# Residue replacements in a minibinder against dihydropteroate synthase

Target, Streptosporangiaceae dihydropteroate synthase (possibly a single domain): MQPTLVAPGAPVDPSWTRADSPAEAARLVATGAVVVVELPSDLNPALAAAAVYRWHGTQIFITHHHDEVRQALDMTDSLAGRRPPALTRRGLA

Starting binder, 65 residues: MKEKEFLKKLRKELKKFFPDEEQQLSFLKNFIKYLKETGEVEPKIIEIFEKEIEYLEKEIEKKKQ

Co-folded model of the target and the binder:
Amino acid sequence: MQPTLVAPGAPVDPSWTRADSPAEAARLVATGAVVVVELPSDLNPALAAAAVYRWHGTQIFITHHHDEVRQALDMTDSLAGRRPPALTRRGLA
Amino acid sequence: MKEKEFLKKLRKELKKFFPDEEQQLSFLKNFIKYLKETGEVEPKIIEIFEKEIEYLEKEIEKKKQ
């Protein structure tokens, strides 16, 4: 399932649950919520935050760096694979 | 996925998205810092990422000599 990128200031679906930290996002994703986060405006912090949020399952990303963030999200999904959300909670071993 | 296979995949993906090793290192350091702050990541995964950071630091240092 490919994550969604949203421009800052664009309308967001009211059913999306806003998270303000990676720990909050991870908790909300575990409950089954569709989580939206706003990334930092600077490129390098945005890429790192996107990867952390996506590692834990965040679905919606507010950013103006769409191409660059898409690449970081794709990298993170590739590293995590289709199985890692369950394995990540219990470890690789 | 075994640790060795995961590490090989990590290197492949980092090179794909960040062609400069200094950018790969900078990304990884920020990524692991924030990932540790969540408290939700298995220590084995953290160890793998830290090994790649050490690898990149050594490769960058070799190229400066």

The site was largely helical and hydrophobic. Binder helix 1 lay against target Gln71 to Leu79, helix 2 covered target Leu47 to His56, and all three binder helices met target Trp55.

All structures were predicted, and all effects were obtained by comparing modelled interfaces, with nothing measured. Each design was built on the parent sequence, meaning the best so far. Residues below are the binder's unless assigned to the target.

## Leu35Tyr and Glu40Lys

In simulations of the complex, Leu35Tyr with Glu40Lys was predicted to bind far more favorably than the parent sequence, and both were kept. Residue 35 shifted from target Trp55 to Val52 while staying against His56. Where the loop's glutamate had only grazed target Ala26 and His56, Lys40 packed against both, and its backbone hydrogen-bonded to the histidine. This may have anchored the loop, though neither replacement was tested alone.

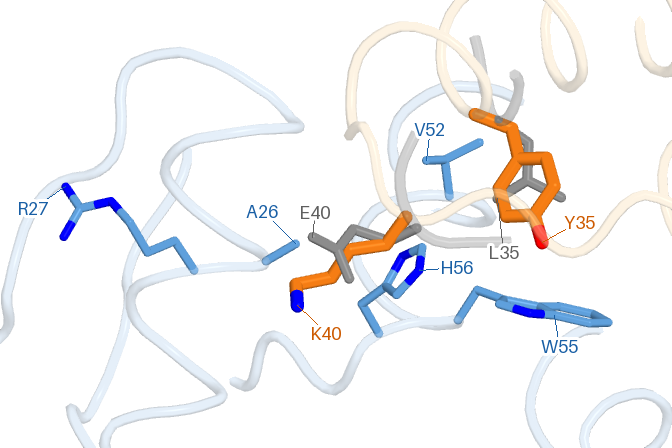
Leu35Tyr and Glu40Lys near target Ala26, Val52 and His56, with old side chains gray, new ones orange and target residues blue. Here and below, any dashes link polar atoms that lie close in one sampled model; only those that persist from model to model count as bonds in the text.

## Phe17Leu and Asn30Val

One would expect Phe17Leu with Asn30Val to bind far more weakly than the parent sequence. Leu17 retained target Gln71 and Met75 and added Ala72, while Val30 stayed on target Ala48. Although Glu37 left target Pro22, the contacts did not explain so large a loss.

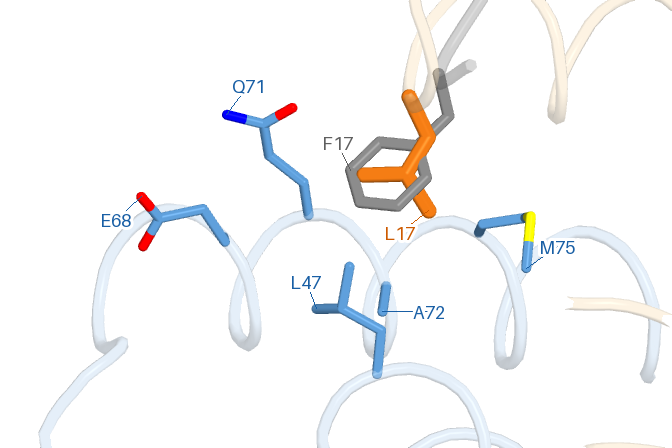
Phe17Leu beside target Gln71, Ala72 and Met75.

## Tyr34Phe and Glu37Asp

The predicted consequence of Tyr34Phe with Glu37Asp was greatly weakened binding. Phe34 preserved the ring's packing, but the shorter Asp37 no longer reached target Pro22. Target His56 also lost Tyr35 and the Lys40 backbone bond, suggesting that the end of helix 2 had loosened.

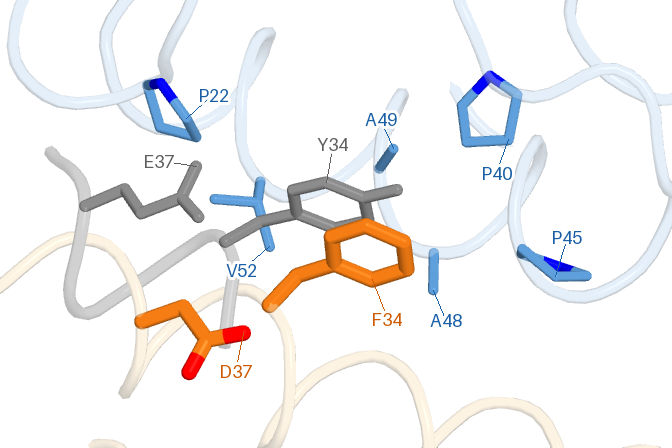
Tyr34Phe and Glu37Asp near target Pro22, Ala48, Ala49 and Val52.

## Tyr35Phe and Glu37Val

In the modelled complex, Tyr35Phe with Glu37Val bound much less favorably than the parent sequence. Phe35 traded target Val52 for Trp55, and Val37 left target Pro22, only brushing Ala23. The Lys40 backbone bond to target His56 disappeared again.

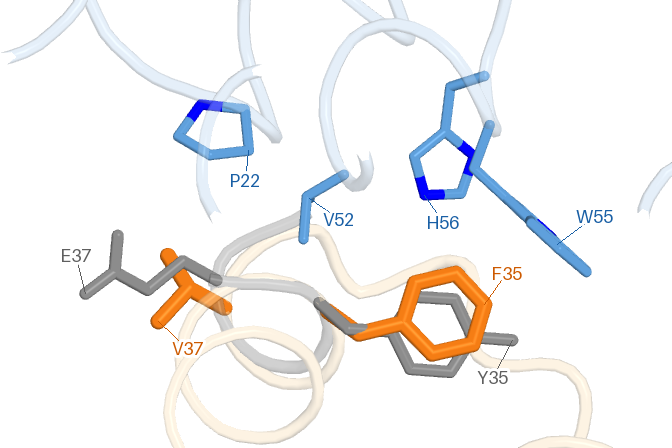
Tyr35Phe and Glu37Val near target Pro22, Val52, Trp55 and His56.

## Phe6Val and Lys40Val

Phe6Val with Lys40Val was expected to bind more weakly than the parent sequence. The smaller Val6 touched target Leu87 instead of Trp55 and Leu79, probably leaving that hydrophobic surface less covered. Val40 still met target His56, but lost the backbone bond and the contact with target Ala26.

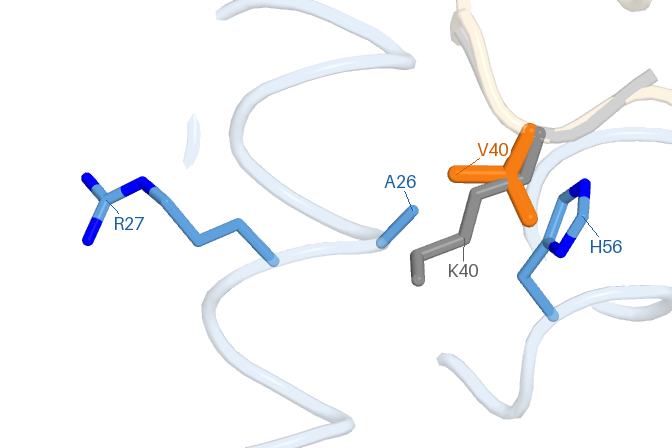
Lys40Val beside target Ala26 and His56.

## Phe31Thr and Thr38Met

The computed effect of Phe31Thr with Thr38Met was much weaker binding. Phe31 had rested on target Ala51, Val52 and Trp55, a patch the small, polar threonine scarcely reached. Met38 held target Pro22 but lost His56, so either replacement could have contributed.

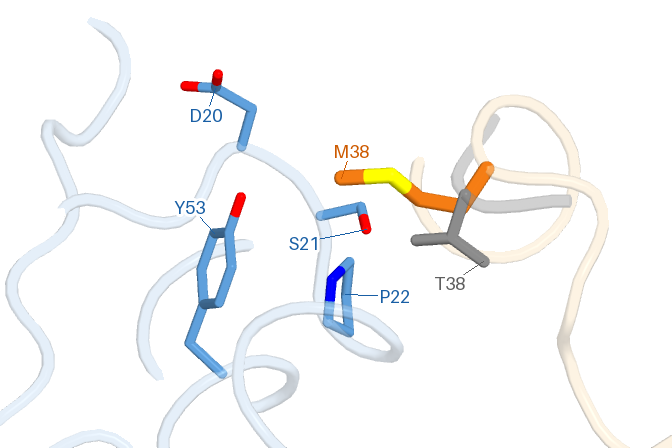
Thr38Met near target Pro22 and Tyr53, with the old binder overlaid on the new pose.

## Lys9Leu, Asn30Tyr and Thr38Ser

The Lys9Leu, Asn30Tyr and Thr38Ser design was predicted to bind more favorably than the parent sequence and took its place. Leu9 gave up lysine's hydrogen bonding to target Ser78 but stayed on Leu79. The larger Tyr30 extended beyond target Ala48 to Asn44 and Pro45, and Ser38 hydrogen-bonded to target His56, where threonine had only packed. These gains plausibly outweighed the lost bonding.

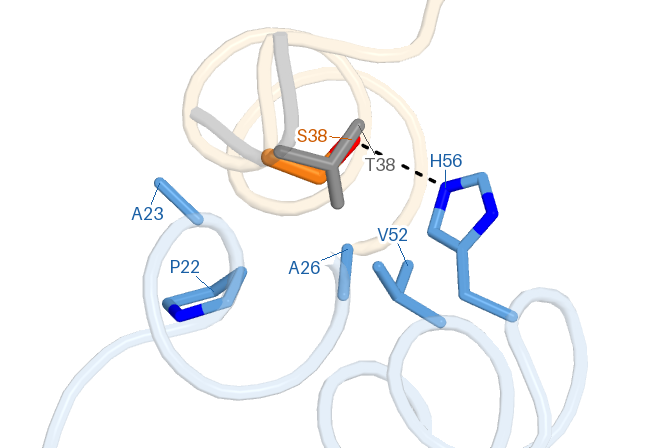
Thr38Ser beside target Pro22 and His56.

## Met1Gln, Tyr30Ile and Tyr35Glu

One would expect Met1Gln, Tyr30Ile and Tyr35Glu together to make binding far weaker than in the parent sequence. Residue 1 lost only marginal contact, while Ile30 fell short of target Asn44. Glu35 hydrogen-bonded to target His56, but Ser38 and the Lys40 backbone stopped doing so, apparently a poor exchange.

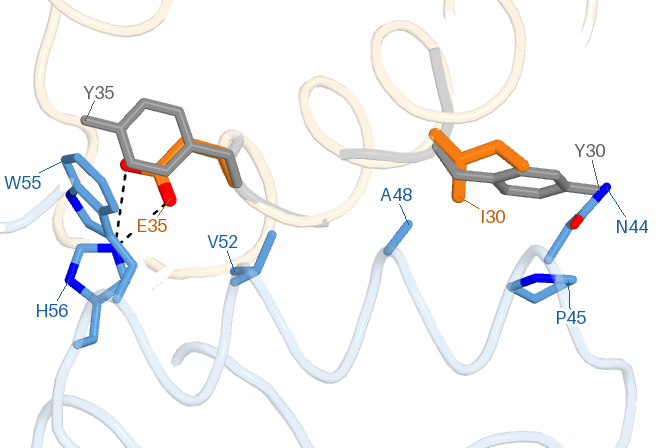
Tyr30Ile and Tyr35Glu near target Asn44, Pro45, Ala48 and His56.

## Ser38Asn and Glu42Leu

The modelled consequence of Ser38Asn with Glu42Leu was sharply weakened binding. Asn38 kept target Pro22 but lacked serine's hydrogen bond to His56, and Tyr30 and Tyr34 each lost some packing. Residue 42 had no stable target contact in either form.

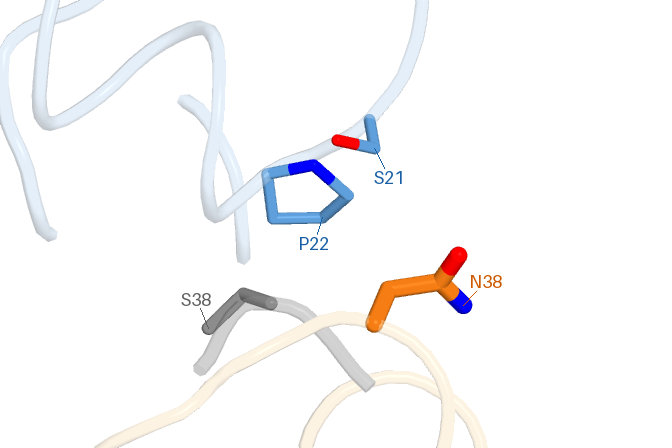
Ser38Asn near target Ser21 and Pro22, with the old binder overlaid on the new pose.

## Met1Pro and Ser38Glu

In the modelled complex, Met1Pro with Ser38Glu bound far less favorably than the parent sequence. Pro1 made no lasting contact. Glu38 still hydrogen-bonded to target His56, but Lys40 lost its backbone bond and its packing against target Ala26. The longer side chain may have displaced the loop.

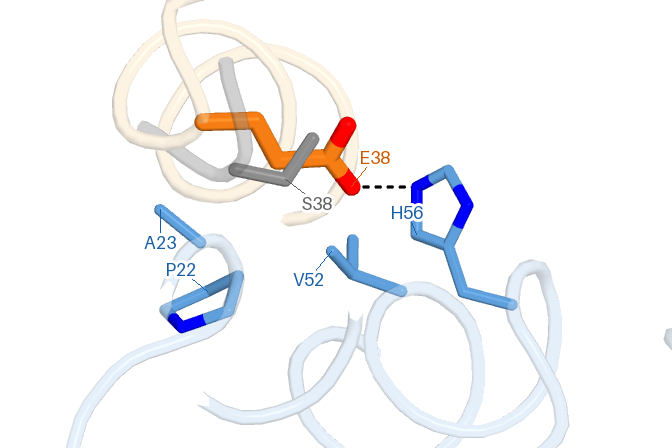
Ser38Glu beside target Pro22 and His56.

## Leu9Phe and Tyr35Glu

Leu9Phe with Tyr35Glu was predicted to bind more weakly than the parent sequence. Phe9 added target Ser78 to Leu79, but Phe6 came off target Trp55. As before, Glu35 hydrogen-bonded to target His56 while the Lys40 backbone let go, hinting at competition for the histidine.

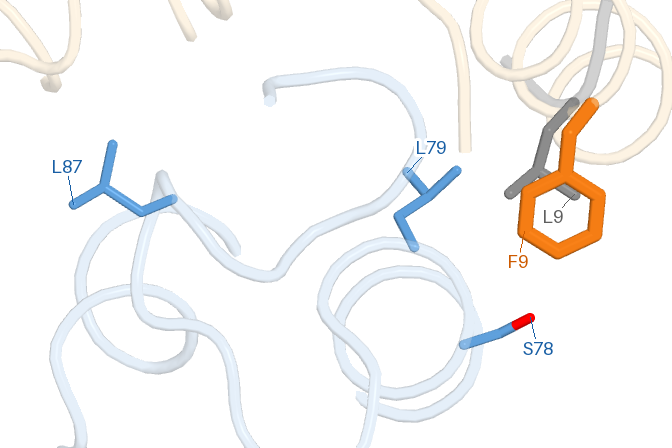
Leu9Phe near target Ser78, Leu79 and Leu87.

## Glu5Leu and Ser26Glu

The computed consequence of Glu5Leu with Ser26Glu was weakened binding. Residue 5 did not engage the target before or after, and Glu26 turned a glancing contact with target Asn44 into packing and a hydrogen bond. The contacts left the decline unexplained.

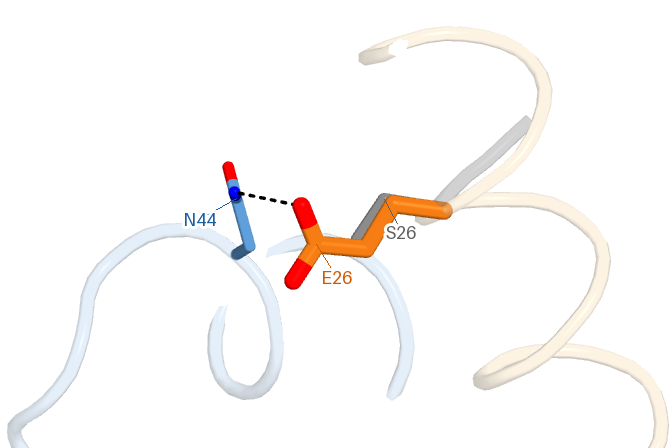
Ser26Glu beside target Asn44.

## Phe17Arg and Gln23Arg

In simulations, Phe17Arg with Gln23Arg was predicted to bind far more favorably than the parent sequence, and both were carried forward. Arg17 preserved the packing against target Gln71 and Met75 and added a hydrogen bond to that glutamine. Arginine's long carbon chain and polar tip plausibly suited this mixed surface. Arg23 made no persistent contact, although an indirect contribution could not be excluded.

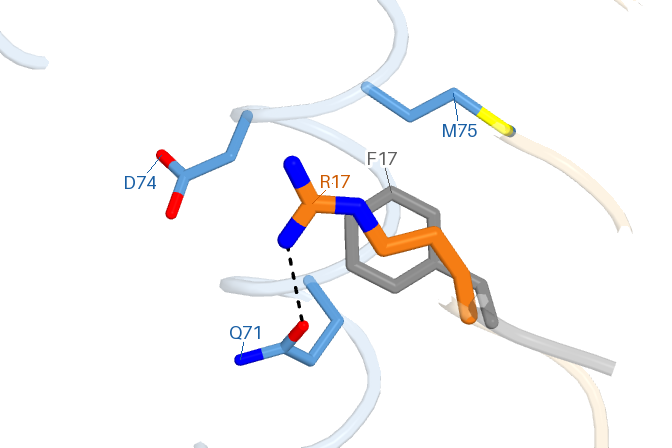
Phe17Arg near target Gln71, Asp74 and Met75.

## Arg17Phe, Ser38Thr and Lys40Ile

One would expect the Arg17Phe, Ser38Thr and Lys40Ile design to bind much more weakly than the parent sequence. The reversions at 17 and 38 removed side-chain hydrogen bonds to target Gln71 and His56, respectively, whereas Ile40 kept lysine's packing and backbone bond. The lost bonds were the likeliest cause.

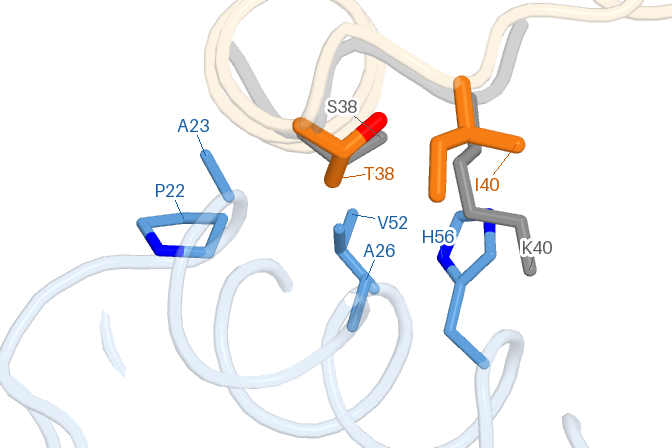
Ser38Thr and Lys40Ile near target Pro22, Ala26 and His56.

## Phe6Gln and Tyr34Lys

The predicted result of Phe6Gln with Tyr34Lys was greatly weakened binding. Gln6 lost target Trp55 and Leu79. Tyr34 had spanned target Pro45, Ala48, Ala49 and Val52, of which Lys34 kept only the valine, and the Lys40 backbone bond also broke. Flexible polar chains seemed poor substitutes for rings on these nonpolar patches.

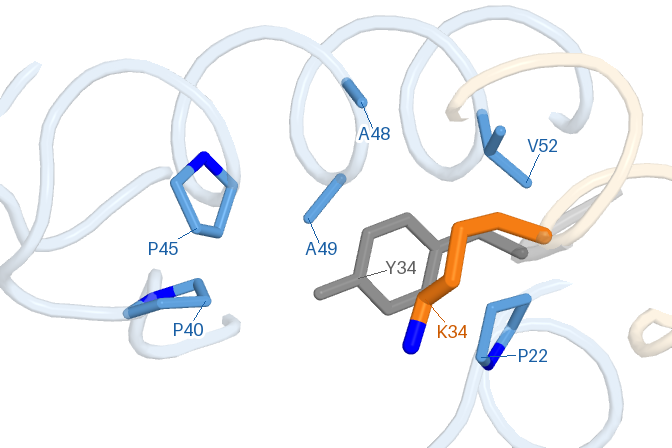
Tyr34Lys near target Pro45, Ala48, Ala49 and Val52.

## Arg17Tyr, Val41Pro and Ile45Val

When modelled, the Arg17Tyr, Val41Pro and Ile45Val design bound far less favorably than the parent sequence. Tyr17 lay against target Gln71, Asp74 and Met75 without arginine's hydrogen bond, and the shorter Val45 hardly reached target Trp55. Pro41 made no stable contact but may have constrained the loop, since neighboring Lys40 lost its backbone bond.

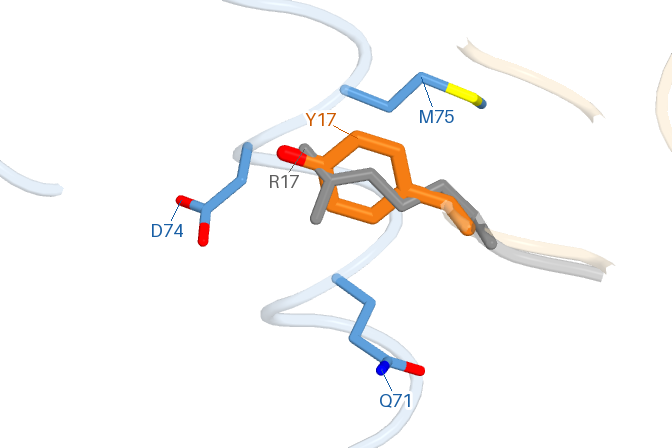
Arg17Tyr near target Gln71, Asp74 and Met75.

## Leu9Ser, Phe31Ile and Tyr35Val

The Leu9Ser, Phe31Ile and Tyr35Val design was expected to bind far more weakly than the parent sequence. It could not be placed reliably on the target, so its contacts were unknown. Leu9 had covered target Leu79 and Pro85, and Phe31 target Ala51, Val52 and Trp55; smaller side chains may have undermined both patches.

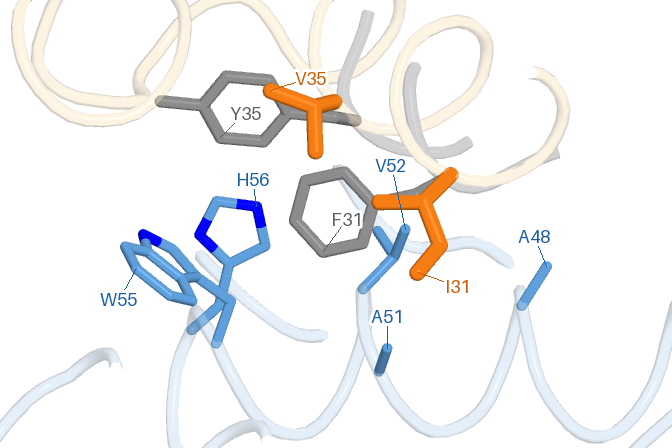
Phe31Ile and Tyr35Val with target Ala51, Val52, Trp55 and His56.

## Sequence and interface

The best design carried Lys9Leu, Phe17Arg, Gln23Arg, Asn30Tyr, Leu35Tyr, Thr38Ser and Glu40Lys. It was predicted to bind far more favorably than the starting binder, with a confidently modelled interface.

Final sequence: MKEKEFLKLLRKELKKRFPDEERQLSFLKYFIKYYKESGKVEPKIIEIFEKEIEYLEKEIEKKKQ

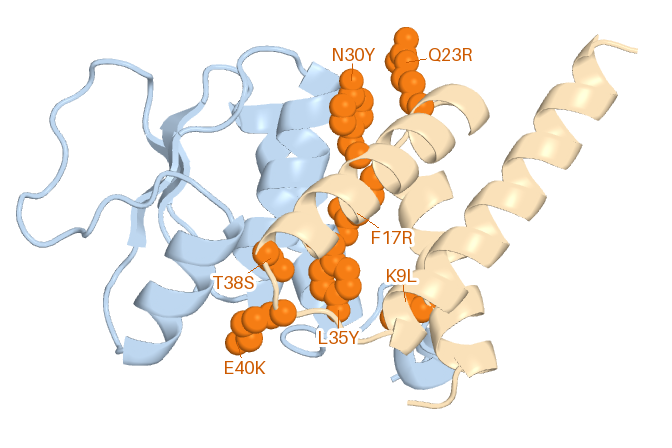
The final complex, with the target pale blue, the binder pale orange and side chains that differ from the start as orange spheres.

## What this target wants from a binder

Because replacements always came in groups, preferences at single positions remained inferences. The predictions favored a broad hydrophobic face, with aromatic residues at 27, 30, 31 and 34 along target Asn44 to Trp55, Phe6 and Ile45 against target Trp55, and Leu9 and Leu10 against target Leu79.

Around that face, they favored specific hydrogen bonds: Arg17 to target Gln71, and a small Ser38 and the Lys40 backbone to target His56, with tyrosine retained at 35. They disfavored designs that removed the rings at 6, 30, 31 or 34, enlarged residue 38, or put glutamate at 35. An added hydrogen bond was not enough by itself, and every design that lost the loop's backbone bond to target His56 was predicted to bind more weakly.